# Side-chain replacements in a minibinder against 8-oxo-dGTP diphosphatase

A histidine on a helix near the C-terminus of Legionellaceae 8-oxo-dGTP diphosphatase marks the site addressed by this 65-residue helical minibinder. All structures and binding effects described here are computed predictions, not measurements.

Target sequence: MKVAIAVIYNSEQQILITKRAAHIPHGGFWEFPGGKLESHETPEAALLREIKEEVGLDVIQYDFLSQIDEPREKDTLSLFVFLIHQFHGEAKRLESQADLMWVKPHELRQFQFPATNQSILTWIDEHFSSKIDNRAC

Starting binder: SEDEAVRAKLRELAALLRRPGLPVDEFFRISFEYERELKAMPGHTPEHQAEYLRIRRRFLERQAQ

A model of the two together, with the target as the first chain:
């Protein structure tokens, strides 16, 4: 199964997250906007479509960050992760999201995410942390 | 040497990110382009990646002021 994932970053240095509806599997968990690729759809096309459908943003500029493959019993889950840092519109809950928030990268660990998103959180910590490591320089 | 070439690329990035008034959108474009190029260079090491991340963090710290 292939999924496009959007790390959407605004001019206030915040990342968009949405909360799953309470009555679905993993209800109340937070997640990044995205969704499954359709038949013959590229990860980029799925990214743009899902962001528009879920939160109503028009993507202007994105960068491919990583592909994360997780083996499962019957298949492999492939996450195509993108950074979006230029877009038009205001984010809205256009599907069944219970909540929607813009959050500073270093505050993301205060929210509960599915286990499959932990590699994405680690990547964000590494690339968006404002704190310098313990090195001398 | 390979190490010298990678370190020269890192210094180039550091200079670009120190320019006054660099927009955040350009920071993302430049820094991720450089990360990809650095990782493709012969002789790239985890130590080089750690330095790349330090260069990024310095920029982000200035923006947080």
């Amino acid at each position: 199964m292939k999924v496009a994932i959007a790390v959407i970053y605004n001019s206030e240095q915040q990342i968009l997250i949405t909360k799953r509806a309470a009555h679905i599997p993993h209800g109340g968990f937070w997640e990044f906007p995205g969704g499954k690729l359709e038949s013959h759809e590229t990860p980029e096309a799925a990214l743009l479509r899902e962001i528009k459908e879920e939160v109503g943003l028009d993507v202007i500029q994105y960068d491919f960050l990583s592909q994360i493959d997780e083996p499962r019993e019957k298949d492999t889950l492939s996450l195509f992760v993108f950074l979006i840092h230029q877009f038009h519109g205001e984010a809205k809950r256009l599907e069944s999201q219970a909540d929607l928030m813009w959050v500073k990268p270093h505050e993301l660990r205060q929210f509960q995410f599915p286990a499959t998103n932990q590699s994405i959180l680690t990547w964000i910590d590494e690339h968006f942390s404002s704190k310098i490591d313990n090195r001398a320089c | 040497s390979e190490d010298e070439a990678v370190r020269a690329k890192l210094r180039e990035l550091a200079a670009l990110l120190r320019r006054p008034g660099l927009p955040v959108d350009e920071f993302f474009r430049i820094s991720f382009e450089y990360e990809r190029e650095l990782k493709a260079m012969p002789g790239h090491t985890p130590e080089h990646q750690a330095e790349y991340l330090r260069i990024r963090r310095r920029f982000l710290e200035r923006q947080a002021q």

The histidine, target His127, initially meets binder Glu35, Leu53 and Arg56. Nearby, binder Phe28 and Phe32 cover a largely hydrophobic target patch formed by Tyr9, Leu65, Leu83, His85, Trp123 and Phe128. Each round makes replacements in the parent sequence, meaning the best binder so far, and is compared with it.

## 1. D25E, R54A and L60K

Together, D25E, R54A and L60K lower predicted affinity. In the parent, Asp25 on helix 2 grazes target His85 and Gln86. On helix 3, Arg54 has no steady partner and Leu60 rests on target Phe128. The variant cannot be placed reliably. A charged lysine may suit that aromatic surface poorly, but its effect is not isolated.

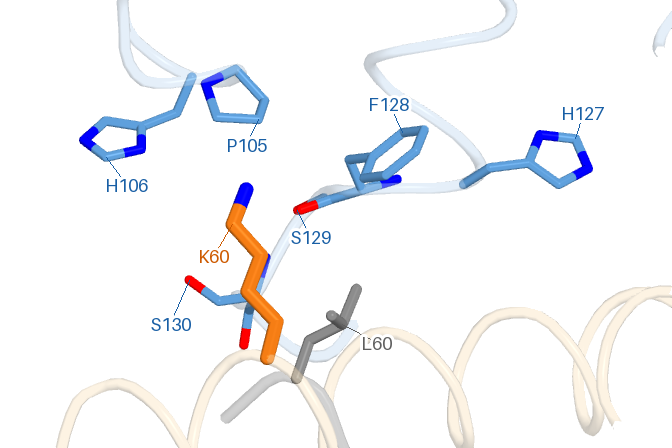
L60K is overlaid on the parent pose near target His127 and Phe128, with the old side chain gray, the new one orange and target residues blue. In every panel, a dashed line is a polar contact in that particular model; the description keeps to bonds found in a majority of the models.

## 2. F28I, E35I and R56Y

The combination of F28I, E35I and R56Y is inferior by the score. It removes the binder ring lying against target Tyr9, Leu83, His85 and Phe128, along with the Glu35 and Arg56 side chains that hydrogen-bond to target His127. No dependable pose emerges, and any of these losses could be responsible.

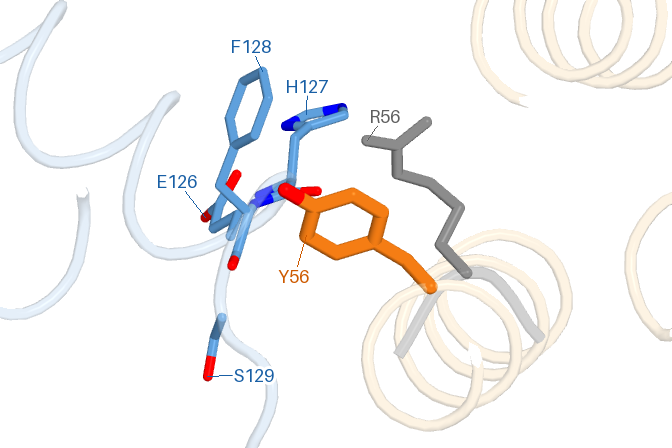
R56Y is overlaid on the parent pose beside target Glu126, His127 and Phe128.

## 3. R56F

With R56F alone, predicted affinity is lower. Binder Arg56 lies against target His127 and hydrogen-bonds to its backbone. A phenylalanine side chain cannot donate that bond, which may matter in this parent, although the variant's pose is too uncertain to tell.

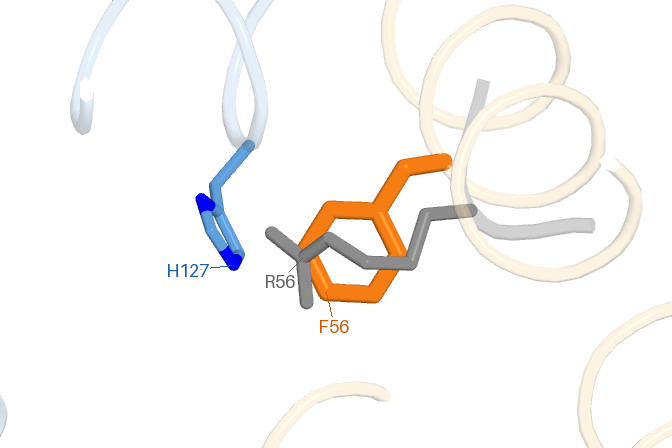
R56F is overlaid on the parent pose next to target His127.

## 4. L53K, L60F and Q63I

L53K, L60F and Q63I yield a variant that is inferior by the score. All lie on binder helix 3, where Leu53 touches target Glu126 and His127, Leu60 touches Phe128, and Gln63 brushes Gln13. Added charge at 53 or bulk at 60 could disturb the packing, but the model settles on no trustworthy arrangement.

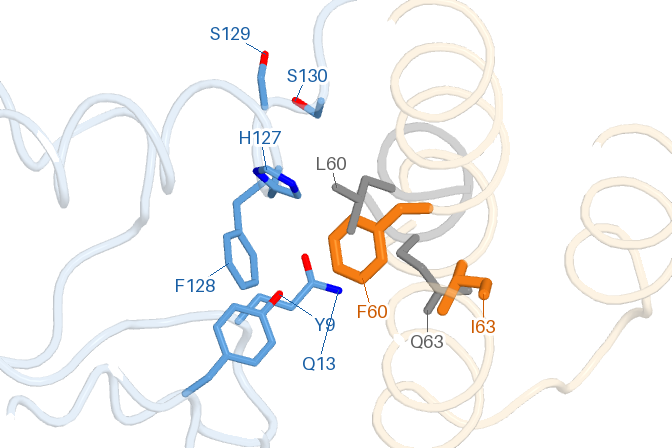
L60F and Q63I are overlaid on the parent pose near target Gln13 and Phe128.

## 5. E35S, L53N and Q63Y

Predicted affinity is lower with E35S, L53N and Q63Y. Serine is probably too short to reach target His127 as binder Glu35 does, and asparagine offers less nonpolar surface than Leu53. Tyrosine adds bulk near target Gln13. The placement is uncertain, and these effects cannot be separated.

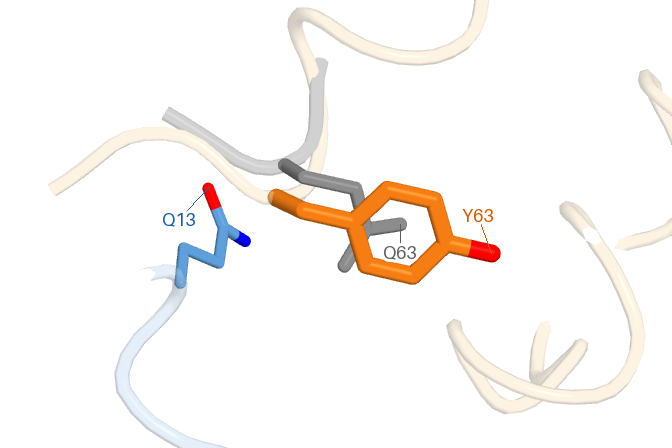
Q63Y is overlaid on the parent pose beside target Gln13.

## 6. Q63S

Q63S is inferior by the score. Binder Gln63 only skims target Gln13, yet the serine variant has no reliable pose. So marginal a contact does not explain the result.

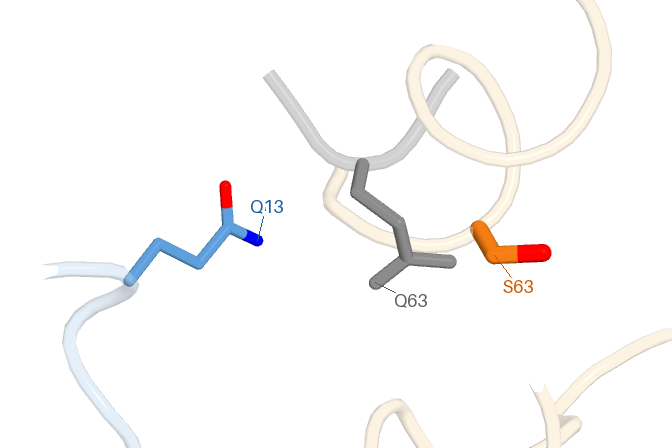
Q63S is overlaid on the parent pose near target Gln13.

## 7. V24I

The conservative replacement V24I lowers predicted affinity. Val24, on binder helix 2, has no consistent target contact, and adding a methylene group leaves the complex poorly defined. The contacts offer no cause.

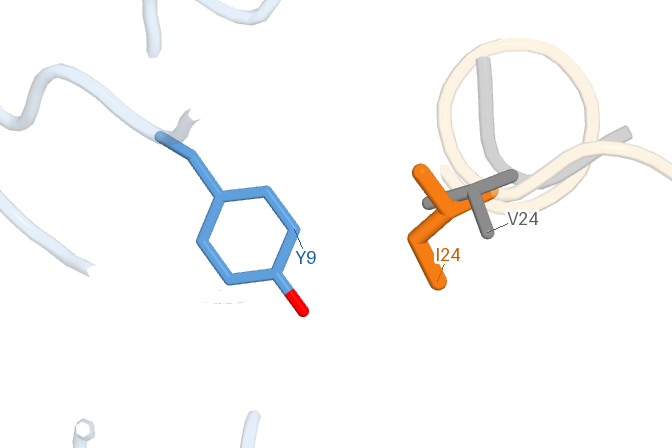
V24I is overlaid on the parent pose near target Tyr9.

## 8. R54D

R54D leaves predicted affinity about level. Neither arginine nor aspartate at this helix 3 position engages the target steadily, although the binder adopts a different pose. The starting design remains the parent.

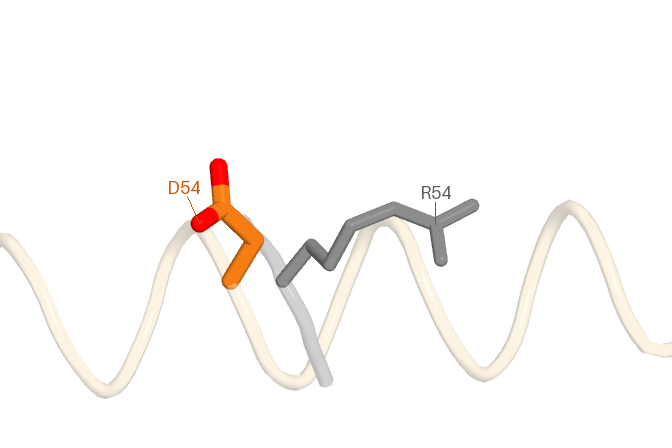
R54D is shown with the old binder overlaid on the new pose and no target residue close enough to draw.

## 9. E4A, D25K and R56F

With E4A, D25K and R56F, the binder is far superior by the score. Position 4, on helix 1, has no steady target contact before or after. Lys25 rests against target Gln61, whereas Asp25 only grazed His85 and Gln86. Phe56 gives up the arginine's hydrogen bond but lies against both target His127 and Phe128, and binder Arg57 gains a hydrogen bond to the target Glu126 backbone.

A phenyl ring plausibly suits these aromatic neighbors. However, R56F alone is inferior in round 3, so the gain belongs to the combination. All three replacements are carried forward.

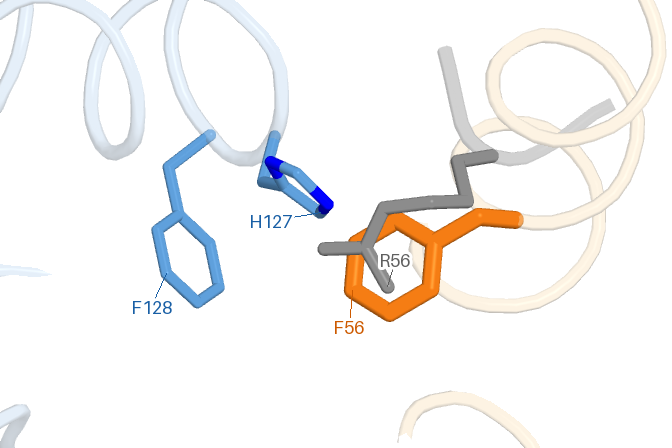
R56F is shown with target His127 and Phe128.

## 10. A14R

Predicted affinity is lower after A14R. This helix 1 position has no lasting target contact with either residue. Elsewhere, binder Glu35 gains a hydrogen bond to target Trp123, and binder Tyr52 touches and hydrogen-bonds to target His127. These additions do not account for the decline.

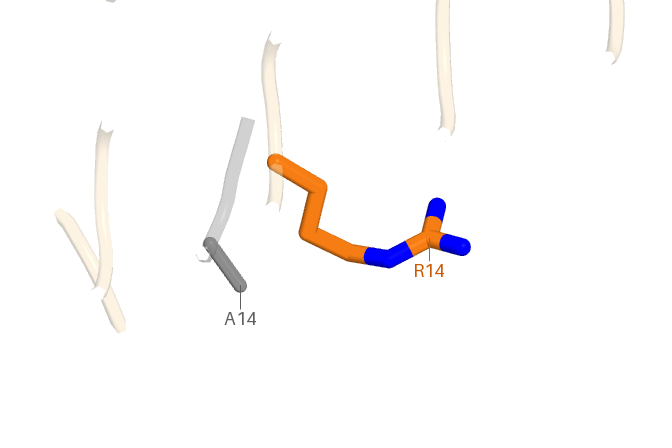
A14R is shown with the old binder overlaid on the new pose and no target residue within drawing range.

## 11. L53K

L53K on its own is far inferior by the score. Binder Leu53 sits against target Glu126 and His127, while the lysine variant has no credible placement. Despite the nearby acid, a compact, branched hydrophobic group appears to fit better than a flexible cation.

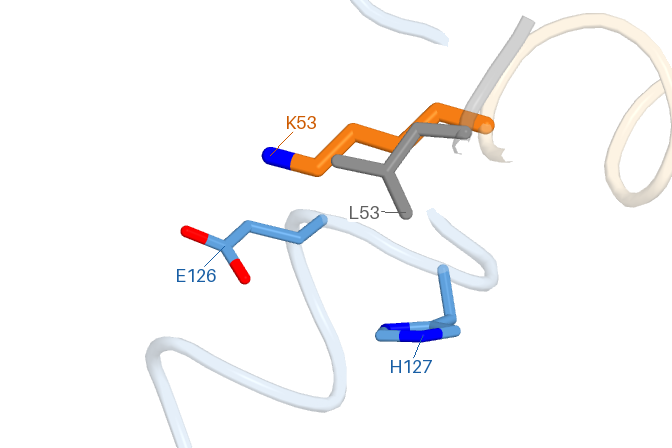
L53K is overlaid on the parent pose beside target Glu126 and His127.

## 12. K25S

K25S gives higher predicted affinity and enters the parent sequence. Like the lysine, binder Ser25 contacts target Gln61, so that contact needs neither length nor positive charge. A small polar residue may be easier to accommodate here, though the unchanged partner leaves the reason open.

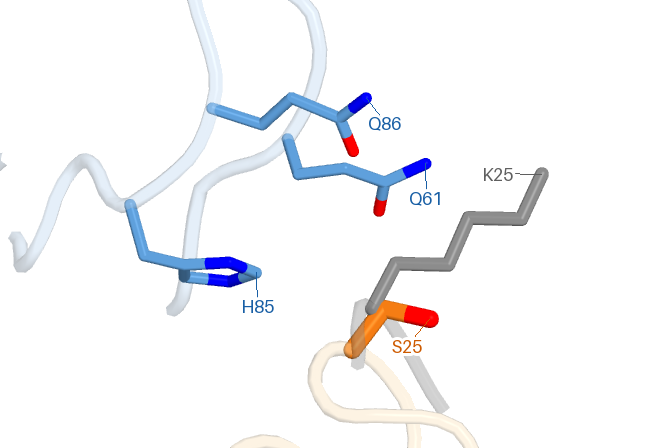
K25S is shown with target Gln61, His85 and Gln86.

## 13. L53R

Predicted affinity is much lower with L53R. Binder Arg53 still touches target Glu126 and forms a salt bridge with it, but loses the leucine's contact with His127. Together with round 11, this suggests that nonpolar packing against the histidine is worth more here than charge pairing.

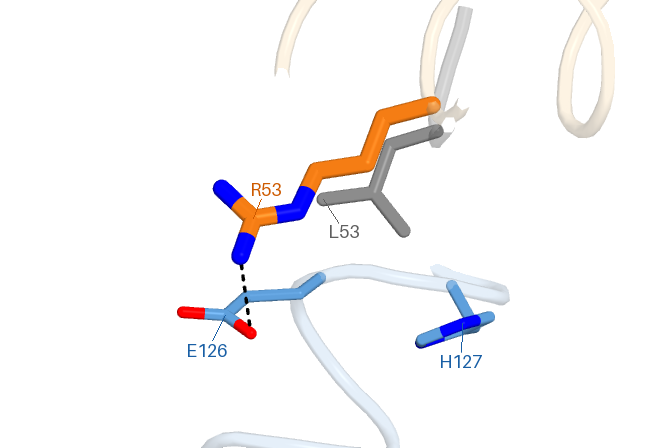
L53R is shown with target Glu126 and His127.

## 14. Q49R

The Q49R variant is superior by the score and becomes the parent. Gln49, on binder helix 3, has no steady partner, whereas Arg49 forms a salt bridge with target Glu126. Binder Glu35 shifts its hydrogen bond from target His127 to Trp123, and binder Tyr52 now touches and hydrogen-bonds to His127.

Similar Glu35 and Tyr52 contacts accompany a decline in round 10, so the salt bridge is the likelier source of the gain. Unlike round 13, this round pairs the target's acid while keeping binder Leu53, one helical turn away.

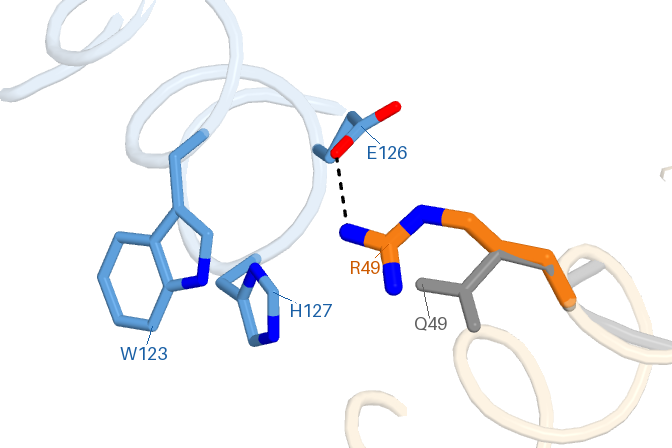
Q49R is shown with target Trp123, Glu126 and His127.

## 15. E35M

E35M makes predicted affinity far lower. Glu35, on binder helix 2, hydrogen-bonds to target Trp123, and methionine is a poor substitute for a carboxylate as an acceptor. The variant's pose is unresolved, but the result suggests a need for polar bonding here, consistent with the isoleucine and serine variants of rounds 2 and 5.

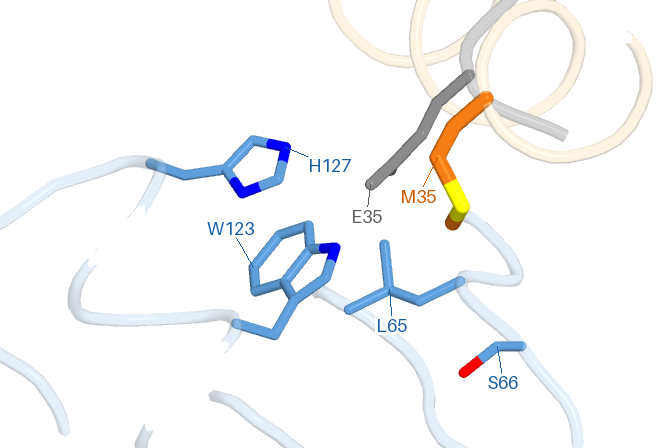
E35M is overlaid on the parent pose near target Leu65, Trp123 and His127.

## 16. R58K

R58K is inferior by the score. Neither residue at this helix 3 position holds a target contact. Elsewhere, binder Phe28 loses target Tyr9 and binder Glu35 approaches the like-charged target Glu126. These shifts may outweigh a new hydrogen bond from binder Arg36 to the target Leu65 backbone.

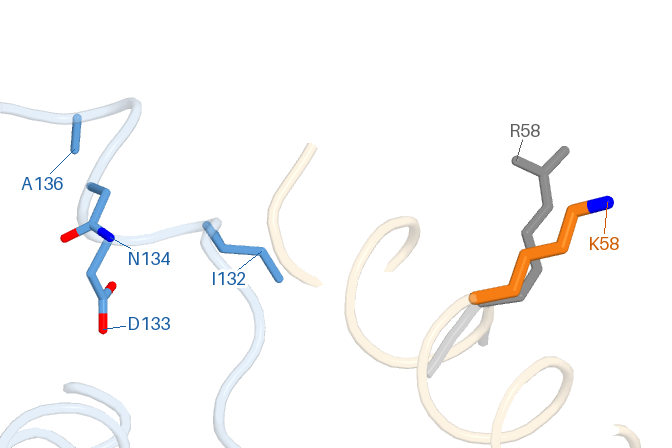
R58K is shown near target Ile132, Asp133 and Asn134.

## 17. R18Y, R36M and R54S

Predicted affinity is essentially unchanged by R18Y, R36M and R54S, and the parent is retained. Position 18, on helix 1, remains without a steady partner, while Ser54 loses the arginine's faint contact with target Arg135. On helix 2, Met36 keeps the packing of Arg36 against target Phe64 but lacks its hydrogen bond to that residue's backbone. The bond seems dispensable, at least in this combination.

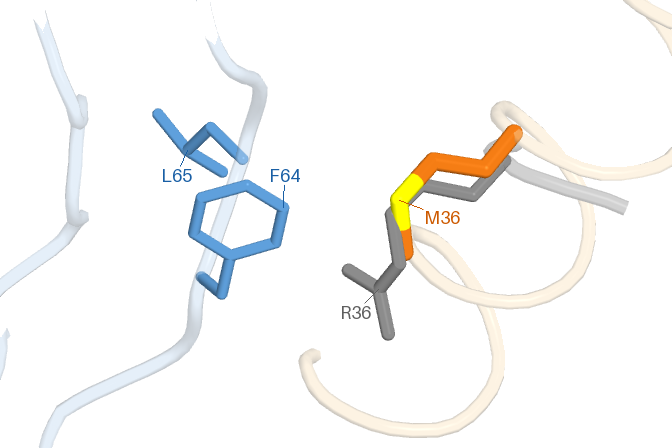
R36M is shown with target Phe64 and Leu65.

## What the predictions favor

The best design is that of round 14, which differs from the start by E4A, D25S, Q49R and R56F. It is far superior by the score, and its interface is modelled with confidence.

Final binder: SEDAAVRAKLRELAALLRRPGLPVSEFFRISFEYERELKAMPGHTPEHRAEYLRIFRRFLERQAQ

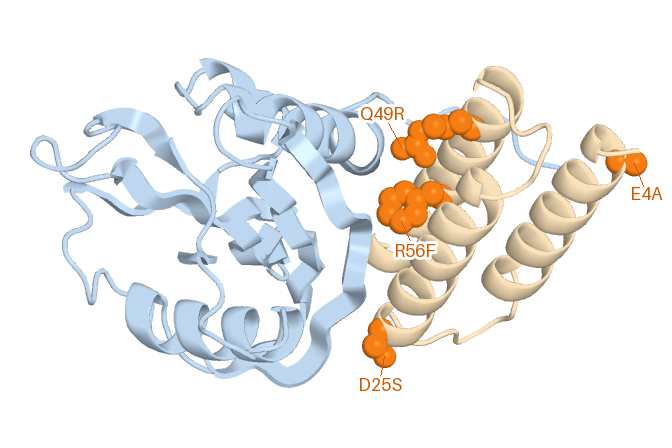
The final complex shows the target in pale blue, the binder in pale orange and side chains that differ from the start as orange spheres.

The predictions favor a hydrophobic center. Binder Phe28 covers target Tyr9, Leu83, His85 and Phe128, while Phe32 meets Asp63, Leu65, Leu83 and Trp123, although neither is replaced alone. Binder Leu53, Phe56 and Leu60 cover the target stretch from Glu126 to Phe128, with phenylalanine at 56 favored only alongside other replacements.

Around this center, the modelled interface uses an acceptor at binder position 35 for target Trp123, a cation at 49 for Glu126, and a small polar residue at 25 beside Gln61. Binder Tyr52 and Arg57 add hydrogen bonds to target His127 and the Glu126 backbone, respectively, while position 54 appears tolerant.

The clearest things to avoid are lysine or arginine at binder position 53 and a nonpolar residue at 35. The predictions favor reaching target Glu126 from a previously unengaged position, with the packing on His127 left intact.